# Designing a nanobody against ADP-ribose pyrophosphatase

The target is a bacterial ADP-ribose pyrophosphatase.

Target sequence: MHPGPRRSRGAPLIVKSPAVGVGGLIIRPDGRVLVVRRAHPPGAGSWSLPGGKVRPGERLQEALRREMLEETGLSVLVGPLLDVVEVLREGFHYVVIDYLCTPLGDADMARASDDASELRWVTEQAAQSEDLGLTPEVLRVIDRGLTAWSGTLDEQD

Starting nanobody sequence: QVQLVESGGGLVQPGGSLRLSCAASGFTFSDFFMNWYRQVPGQGLEWVTSINIVSHPNYADSVKGRFTVSRDNPKSTVSLQMNSLKPEDTGVYYCMASDEFLWDLEHWGQGTQVTVSS

Computed backbone of the complex, before any changes:
């Protein structure tokens, strides 16, 4: 568990090959969005969108459906791409691809996995509050997703 | 060269207060979650608190209400105000920087000793 203080002293940084992650903005019919609370350190208690790493040989939408099911218990329809987040840190390179998702079946059946301590359906206003501490990247995805979702509701009507 | 340097530890009586500080260099401080961990004698490493890039804190249950974490991005420092200290809080306190997306990316400090004893 503990990598130890010795890891940070004088070691050269090694740039790893880019890795890919996916995130899902799951919007229920009433317009609330699903956020997950991280269960384990580092970052225990932090709220974000459900998501995770793409596996070798896995298509992006396959990874997204798998991660939504694993983290939230929900099967989802995958909608449009909302954002691409590039994360460049010393020795690491990550690309996170966020999609709009809608639940297949009953959104009330959502449940936290072992990796999440809590799930919450939040309104846009609640997401913007400082109580959750959502980062600007997450808030941008929520804004883009609600805009896109509202457009599809207009077409249905 | 990434460095995190903790300071402010010391000996204090039960019920007292200490303020720890961690000075960071060699990376973009404002992009990282900042964390405090402690090594308690006879126990493993224990997470104490985190503060994210928008200064939103989270605390372990054992320290909620007694400890306050804060960050100063222009100065690249994170601080831990520890009030109502108990002998159980005795340990070596480590500062750690982590990433929102790359949770396995960790930069650790050297630690500072806190001793709560009469």

All structures and binding effects described here are computed predictions, and none has been measured.

Round 1. After Asn52Ile, the predicted affinity for the target is much lower than that of the starting design, the first parent. Binder Asn52, in CDR2, hydrogen-bonds to the backbone of target Gly133. Isoleucine's hydrocarbon side chain cannot make that bond, which may be part of why the variant has no reliable modelled placement.

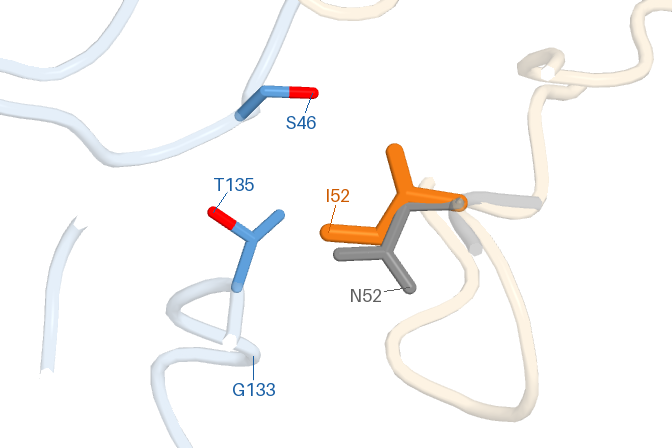
Asn52Ile laid onto the parent's pose, with the old side chain gray, the new one orange, and target Ser46, Gly133 and Thr135 blue. Each close-up shows one of several predicted models, with close polar atoms joined by dashes; the text counts only contacts that most of the models share.

Round 2. Incorporating His56Ile + Trp103Glu is expected to reduce affinity sharply. In the parent, CDR2 His56 hydrogen-bonds to the backbone of target Asp131 and rests against Leu132 and Gly133, while CDR3 Trp103 covers target Arg38, Pro42 and Gly43. The variant gives up both a polar ring and a broad aromatic surface, and no convincing complex emerges. Either loss could be responsible.

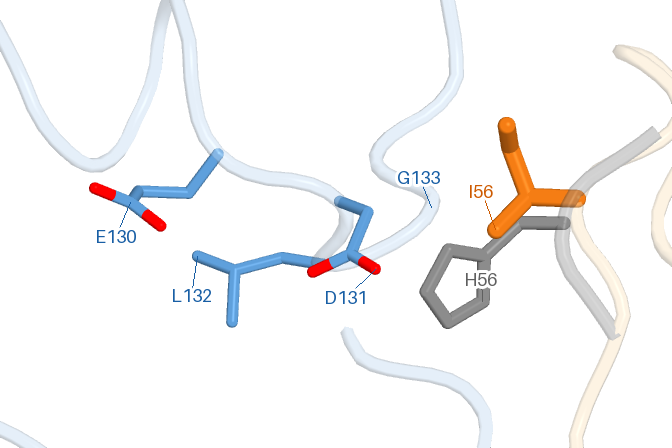
His56Ile beside target Glu130, Asp131, Leu132 and Gly133.

Round 3. The prediction for Gly26Tyr + Asn58Met is a large loss in affinity. Binder Gly26, in CDR1, only grazes target Glu90, whereas CDR2 Asn58 hydrogen-bonds to target Arg37 and sits against Gly45. Methionine is a poor replacement for that amide, and tyrosine may crowd or stiffen CDR1. The variant's placement is too uncertain to distinguish these explanations.

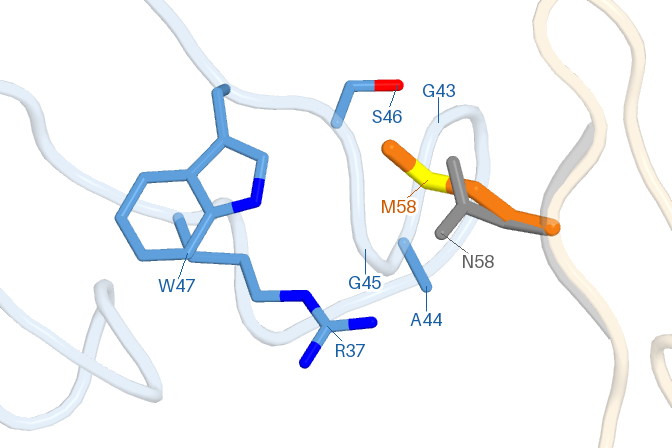
Asn58Met laid onto the parent's pose near target Arg37 and Gly45.

Round 4. Judged against the parent, the Leu102Ile + Asp104Glu variant's predicted hold on the target is firmer. Both positions lie in CDR3. Binder Ile102 keeps leucine's hydrophobic contacts with target Val87, Phe92 and Tyr94. Where binder Asp104 scarcely reaches target Lys53, Glu104 forms a salt bridge with it and leans on target Phe92. Glutamate's extra methylene plausibly supplies the reach, though the substitutions are not tested separately. Elsewhere, binder Ile53 and Leu105 gain packing contacts, while binder Phe33, Tyr94 and Asp99 lose some. This variant becomes the parent.

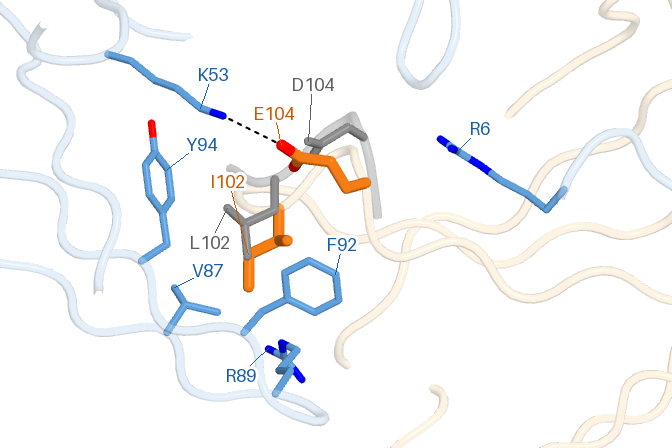
Leu102Ile + Asp104Glu with target Lys53, Val87, Phe92 and Tyr94.

Round 5. After Phe33Met + Phe101His, the computed affinity is higher. In CDR1, Met33 lies against target Gly43 just as phenylalanine does. In CDR3, His101 keeps the contacts with target Val87, Tyr94 and Val96, gives up Val85, and turns simple packing against Glu137 into a hydrogen bond. A polar ring seems suited to a hydrophobic patch bordered by a carboxylate, although Met33 may share the credit. Binder Glu100 loses its hydrogen bond and packing with target Thr135, and binder Ile53 leaves target Pro136. Both substitutions are carried forward.

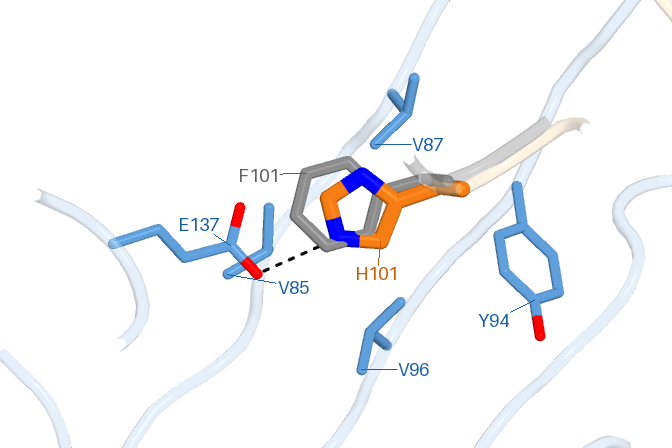
Phe101His among target Val85, Val87, Tyr94, Val96 and Glu137.

Round 6. Incorporating Asp31Pro + Ser98Thr is predicted to reduce affinity greatly. The parent's CDR1 Asp31 forms a salt bridge with target Arg89, while CDR3 Ser98 only brushes target Pro42. Proline removes the charge and constrains the backbone, making it the likelier reason that no dependable pose appears.

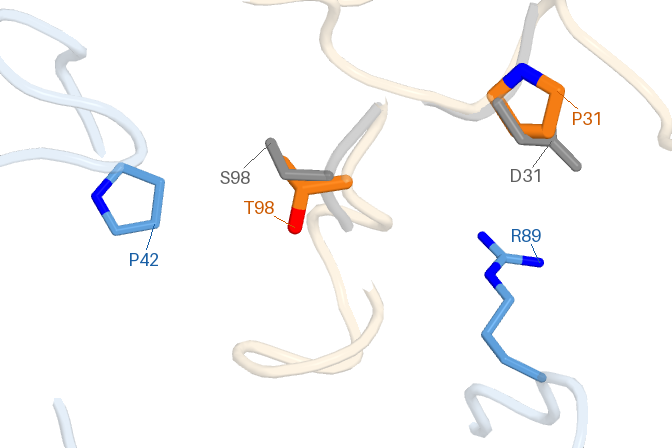
Asp31Pro + Ser98Thr laid onto the parent's pose, with target Pro42 and Arg89.

Round 7. Asn52Thr + Glu100Tyr reads as a predicted loss in affinity. Binder Thr52 lacks asparagine's hydrogen bond to target Gly133 and only skims Ser46. In CDR3, Tyr100 replaces a marginal contact with target Thr135 by packing against Arg38 and Ser48, with a backbone hydrogen bond to Arg38 and another hydrogen bond to Ser48. These additions may fail to repay the loss at position 52, or may carry costs of their own.

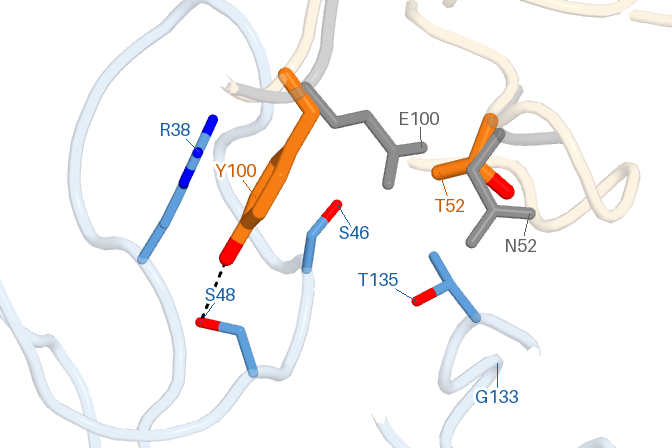
Asn52Thr + Glu100Tyr with target Arg38, Ser46, Ser48, Gly133 and Thr135.

Round 8. Compared with the parent, the Asn58Ala + His101Arg variant's modelled hold is far looser, with no well-defined pose. Alanine cannot reproduce binder Asn58's hydrogen bond to target Arg37. Arginine could in principle pair with target Glu137, but its long chain may fit poorly where the histidine ring meets target Val87, Tyr94 and Val96. Neither effect is isolated.

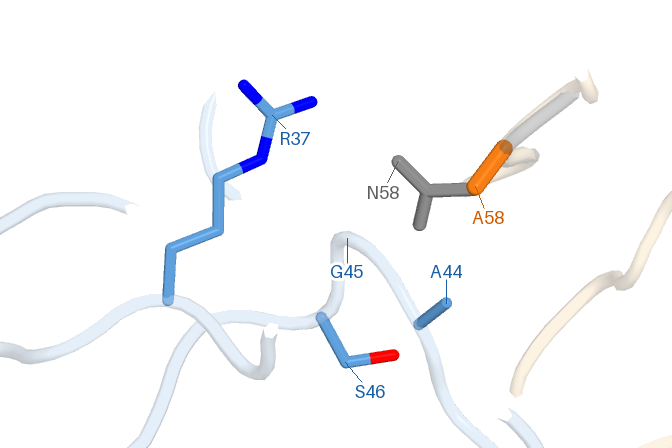
Asn58Ala laid onto the parent's pose near target Arg37 and Gly45.

Round 9. After Asn58Val + Glu100Val, the expected affinity is much lower, and the binder cannot be placed with confidence. Binder Glu100 has little contact to lose, hardly reaching target Thr135. Suspicion therefore falls on position 58, where valine cannot hydrogen-bond to target Arg37, although removing glutamate's charge could also matter.

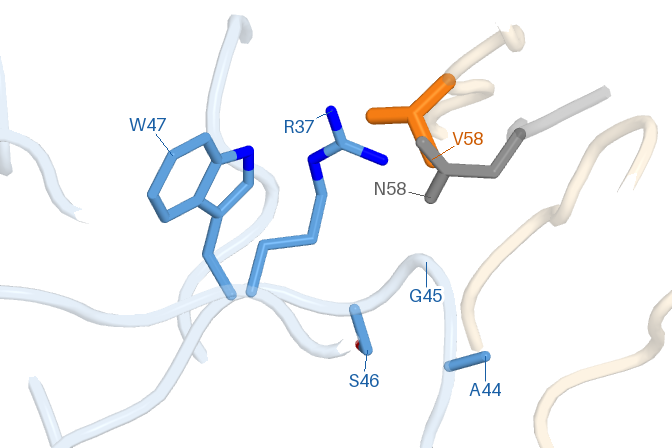
Asn58Val beside target Arg37, Ala44 and Gly45.

Round 10. Incorporating Asp31Pro alone is predicted to cut affinity severely, again leaving no credible pose. This substitution is thus sufficient to account for round 6. The cause may be the missing salt bridge to target Arg89, proline's distortion of CDR1, or both.

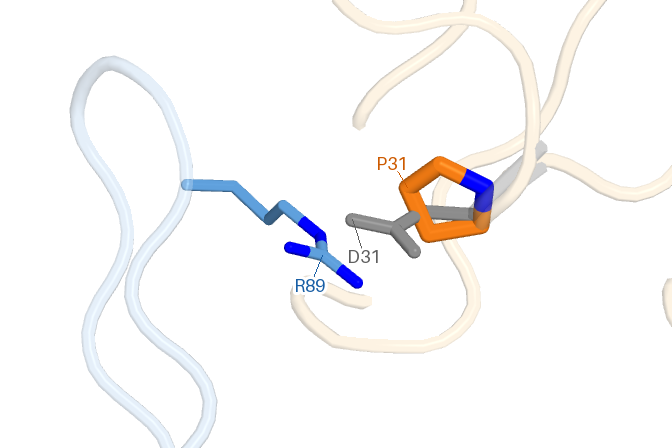
Asp31Pro laid onto the parent's pose beside target Arg89.

Round 11. The forecast for Glu100Tyr + Leu105Val is a large loss in affinity, with no settled binding geometry. In the parent, CDR3 Leu105 lies against target Arg89 and Phe92, and the shorter valine may not reach them. Binder Tyr100 is compatible with a defined complex in round 7, which points toward Leu105Val without proving it responsible.

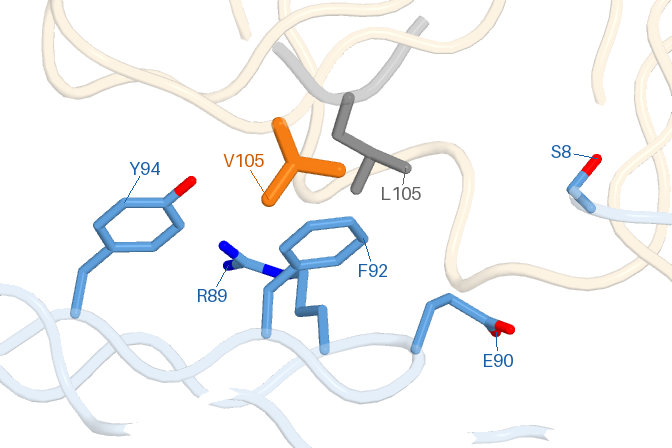
Leu105Val near target Arg89, Glu90 and Phe92.

Round 12. Judged against the parent, the Leu105Lys variant's predicted grip is far looser, and its position on the target is unresolved. Here binder position 105 is tested alone. Leucine's branched, nonpolar side chain probably suits target Phe92 and the aliphatic stem of Arg89, whereas lysine would bring a positive charge close to that arginine.

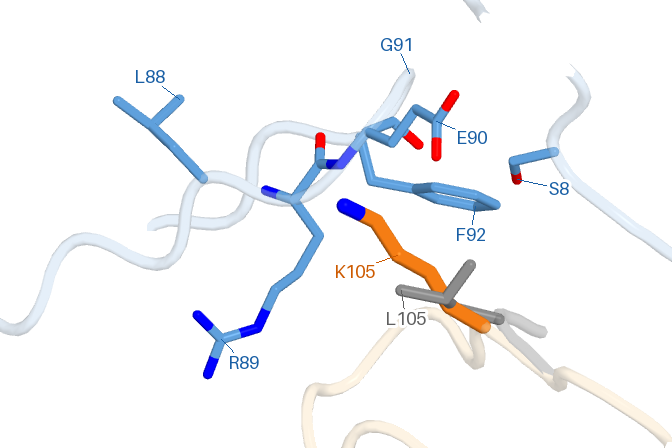
Leu105Lys laid onto the parent's pose near target Arg89 and Phe92.

Round 13. After Asp99Phe + His101Thr, the modelled affinity is lower. In CDR3, Phe99 exchanges a salt bridge with target Arg89 for packing against Val87. Binder Thr101 makes no lasting contact, forfeiting histidine's ring packing and its hydrogen bond to target Glu137. The pose shifts: binder Ile102 leaves target Phe92 and Tyr94 for Gly21 and Gly52, and binder Glu104 loses its bridge to target Lys53. One or both replaced residues probably help to position the whole loop.

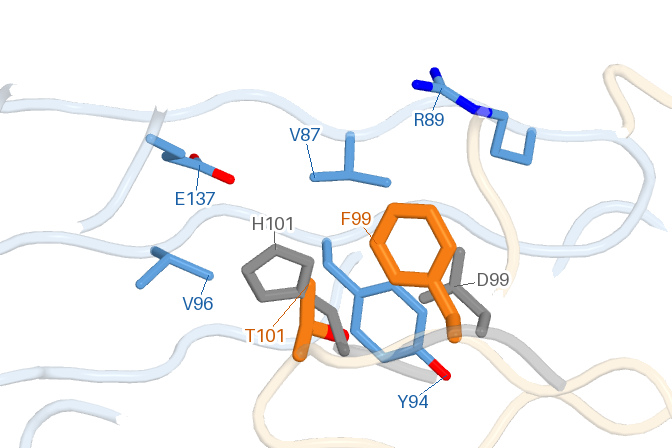
Asp99Phe + His101Thr with target Val87, Arg89, Tyr94, Val96 and Glu137.

Round 14. Incorporating Ser98Thr is expected to boost affinity. Like serine, binder Thr98 makes only glancing contact with target Pro42, so the contacts do not explain the gain. Its branched side chain might steady CDR3, but that is conjecture. Its pairing with Asp31Pro in round 6 shows how a harmful partner can hide a useful substitution. This variant becomes the parent.

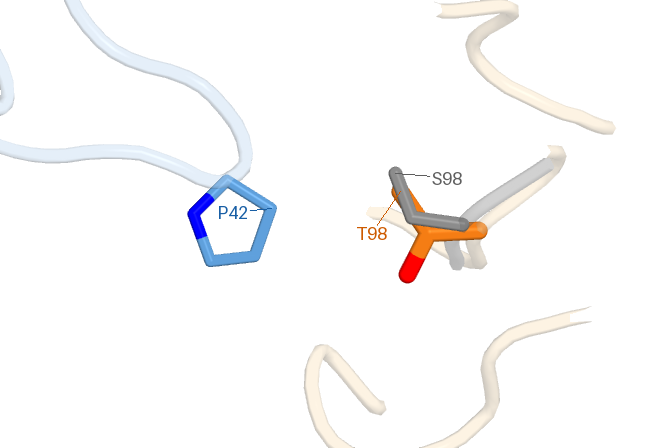
Ser98Thr beside target Pro42.

Round 15. Asn52Ser + His56Val reads as a steep predicted loss in affinity, with no trustworthy pose. In this parent, binder His56 hydrogen-bonds to the backbone of target Glu130 and Asp131 and lies along Asp131, Leu132 and Gly133. Valine cannot make those bonds, and serine may be too short to keep binder Asn52's bond to target Gly133. Together they probably loosen CDR2's attachment.

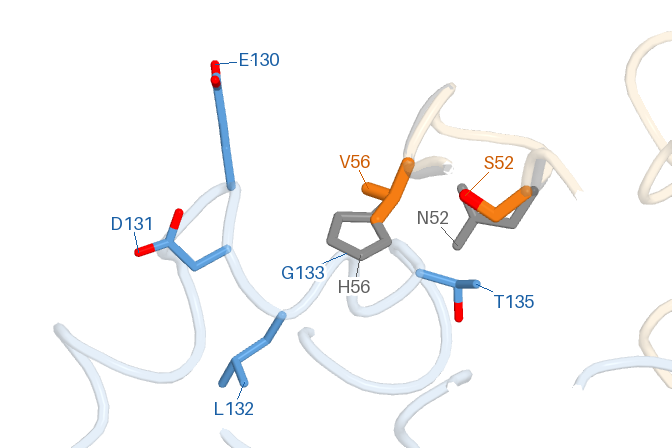
Asn52Ser + His56Val laid onto the parent's pose along target Glu130 to Gly133.

Round 16. Set against the parent, the Phe32Glu + Ser50Asp variant's computed hold is much looser, and no clear complex results. CDR1 Phe32 rests against target Arg89, while CDR2 Ser50 has no consistent target contact. Glutamate might seem a natural partner for arginine, but it sacrifices the ring's flat packing surface. Aspartate may separately introduce a poorly accommodated charge.

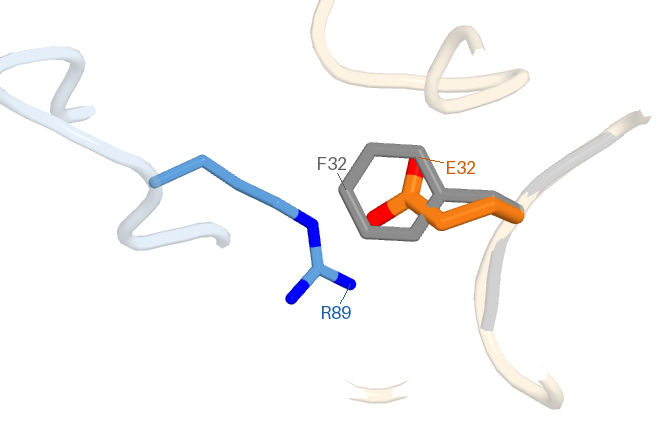
Phe32Glu laid onto the parent's pose beside target Arg89.

Round 17. After Asp31Ser + Met33Gln, the predicted affinity is far lower. The pose shifts, and binder Ser31 keeps only a faint contact with target Arg89 in place of the salt bridge. Binder Gln33 merely brushes target Gly43 and Ser46, losing methionine's packing. Taken with round 10, this suggests that the charge at position 31 matters, though Gln33 may contribute.

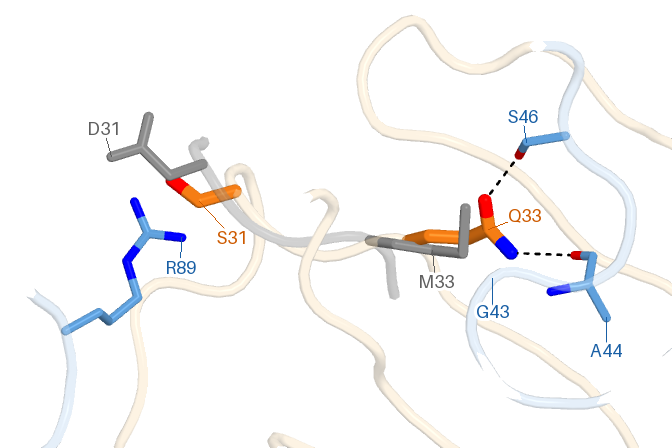
Asp31Ser + Met33Gln with target Gly43, Ser46 and Arg89.

Round 18. Incorporating Asn58Ser + Glu104Asp is expected to reduce affinity greatly. Binder Ser58 stays against target Gly45 but hydrogen-bonds to the backbone of Ala44 instead of to Arg37. Binder Asp104 still touches target Phe92 but loses the salt bridge to Lys53. Binder His56 and Trp103 also shed contacts, while binder Ser50 gains a hydrogen bond to the backbone of target Gly43. Both substitutions shorten a side chain, suggesting that similar polarity is not enough without the reach.

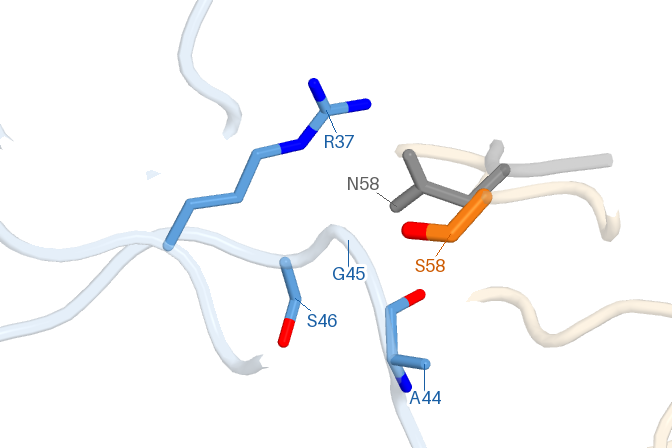
Asn58Ser with target Arg37, Ala44, Gly45 and Ser46.

The best design is the round 14 variant, carrying Phe33Met + Ser98Thr + Phe101His + Leu102Ile + Asp104Glu. It is predicted to bind far better than the starting design, and its interface is modelled with confidence.

Final sequence: QVQLVESGGGLVQPGGSLRLSCAASGFTFSDFMMNWYRQVPGQGLEWVTSINIVSHPNYADSVKGRFTVSRDNPKSTVSLQMNSLKPEDTGVYYCMATDEHIWELEHWGQGTQVTVSS

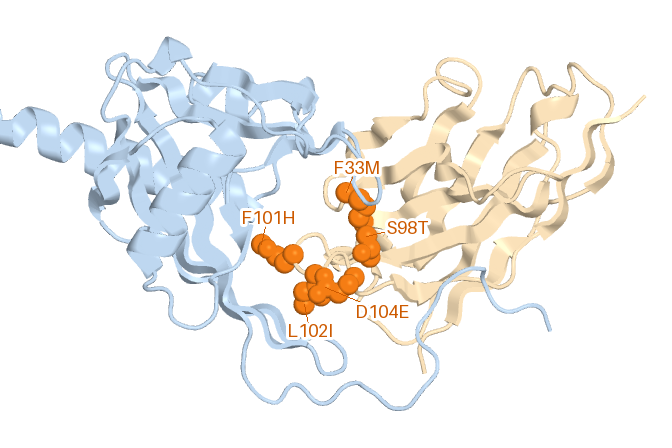
The final complex, with the target pale blue, the binder pale orange, and side chains that differ from the start as orange spheres.

Against this target, the predictions favor a binder that surrounds target Arg89 with acidic residues at 31 and 99, an aromatic ring at 32 and leucine at 105. On the neighboring hydrophobic strand surface, they favor isoleucine at binder position 102, alongside residues that both pack and make a polar link: His101 to target Glu137, and Glu104 to target Lys53. In CDR2, they favor keeping Asn52 and His56 for hydrogen bonds to the target backbone between Glu130 and Gly133, and Asn58 for target Arg37. Binder Met33, Trp47 and Trp103 supply nonpolar cover for the target loop from Pro41 to Ala44, and binder Thr98 helps for reasons the contacts leave open.

The predictions disfavor proline at binder position 31 and lysine at 105, each tested alone. Paired substitutions, whose individual effects are less certain, also argue against removing the salt bridges, shortening the CDR2 hydrogen-bonding side chains or making them nonpolar, and giving up the rings at binder positions 32, 101 and 103.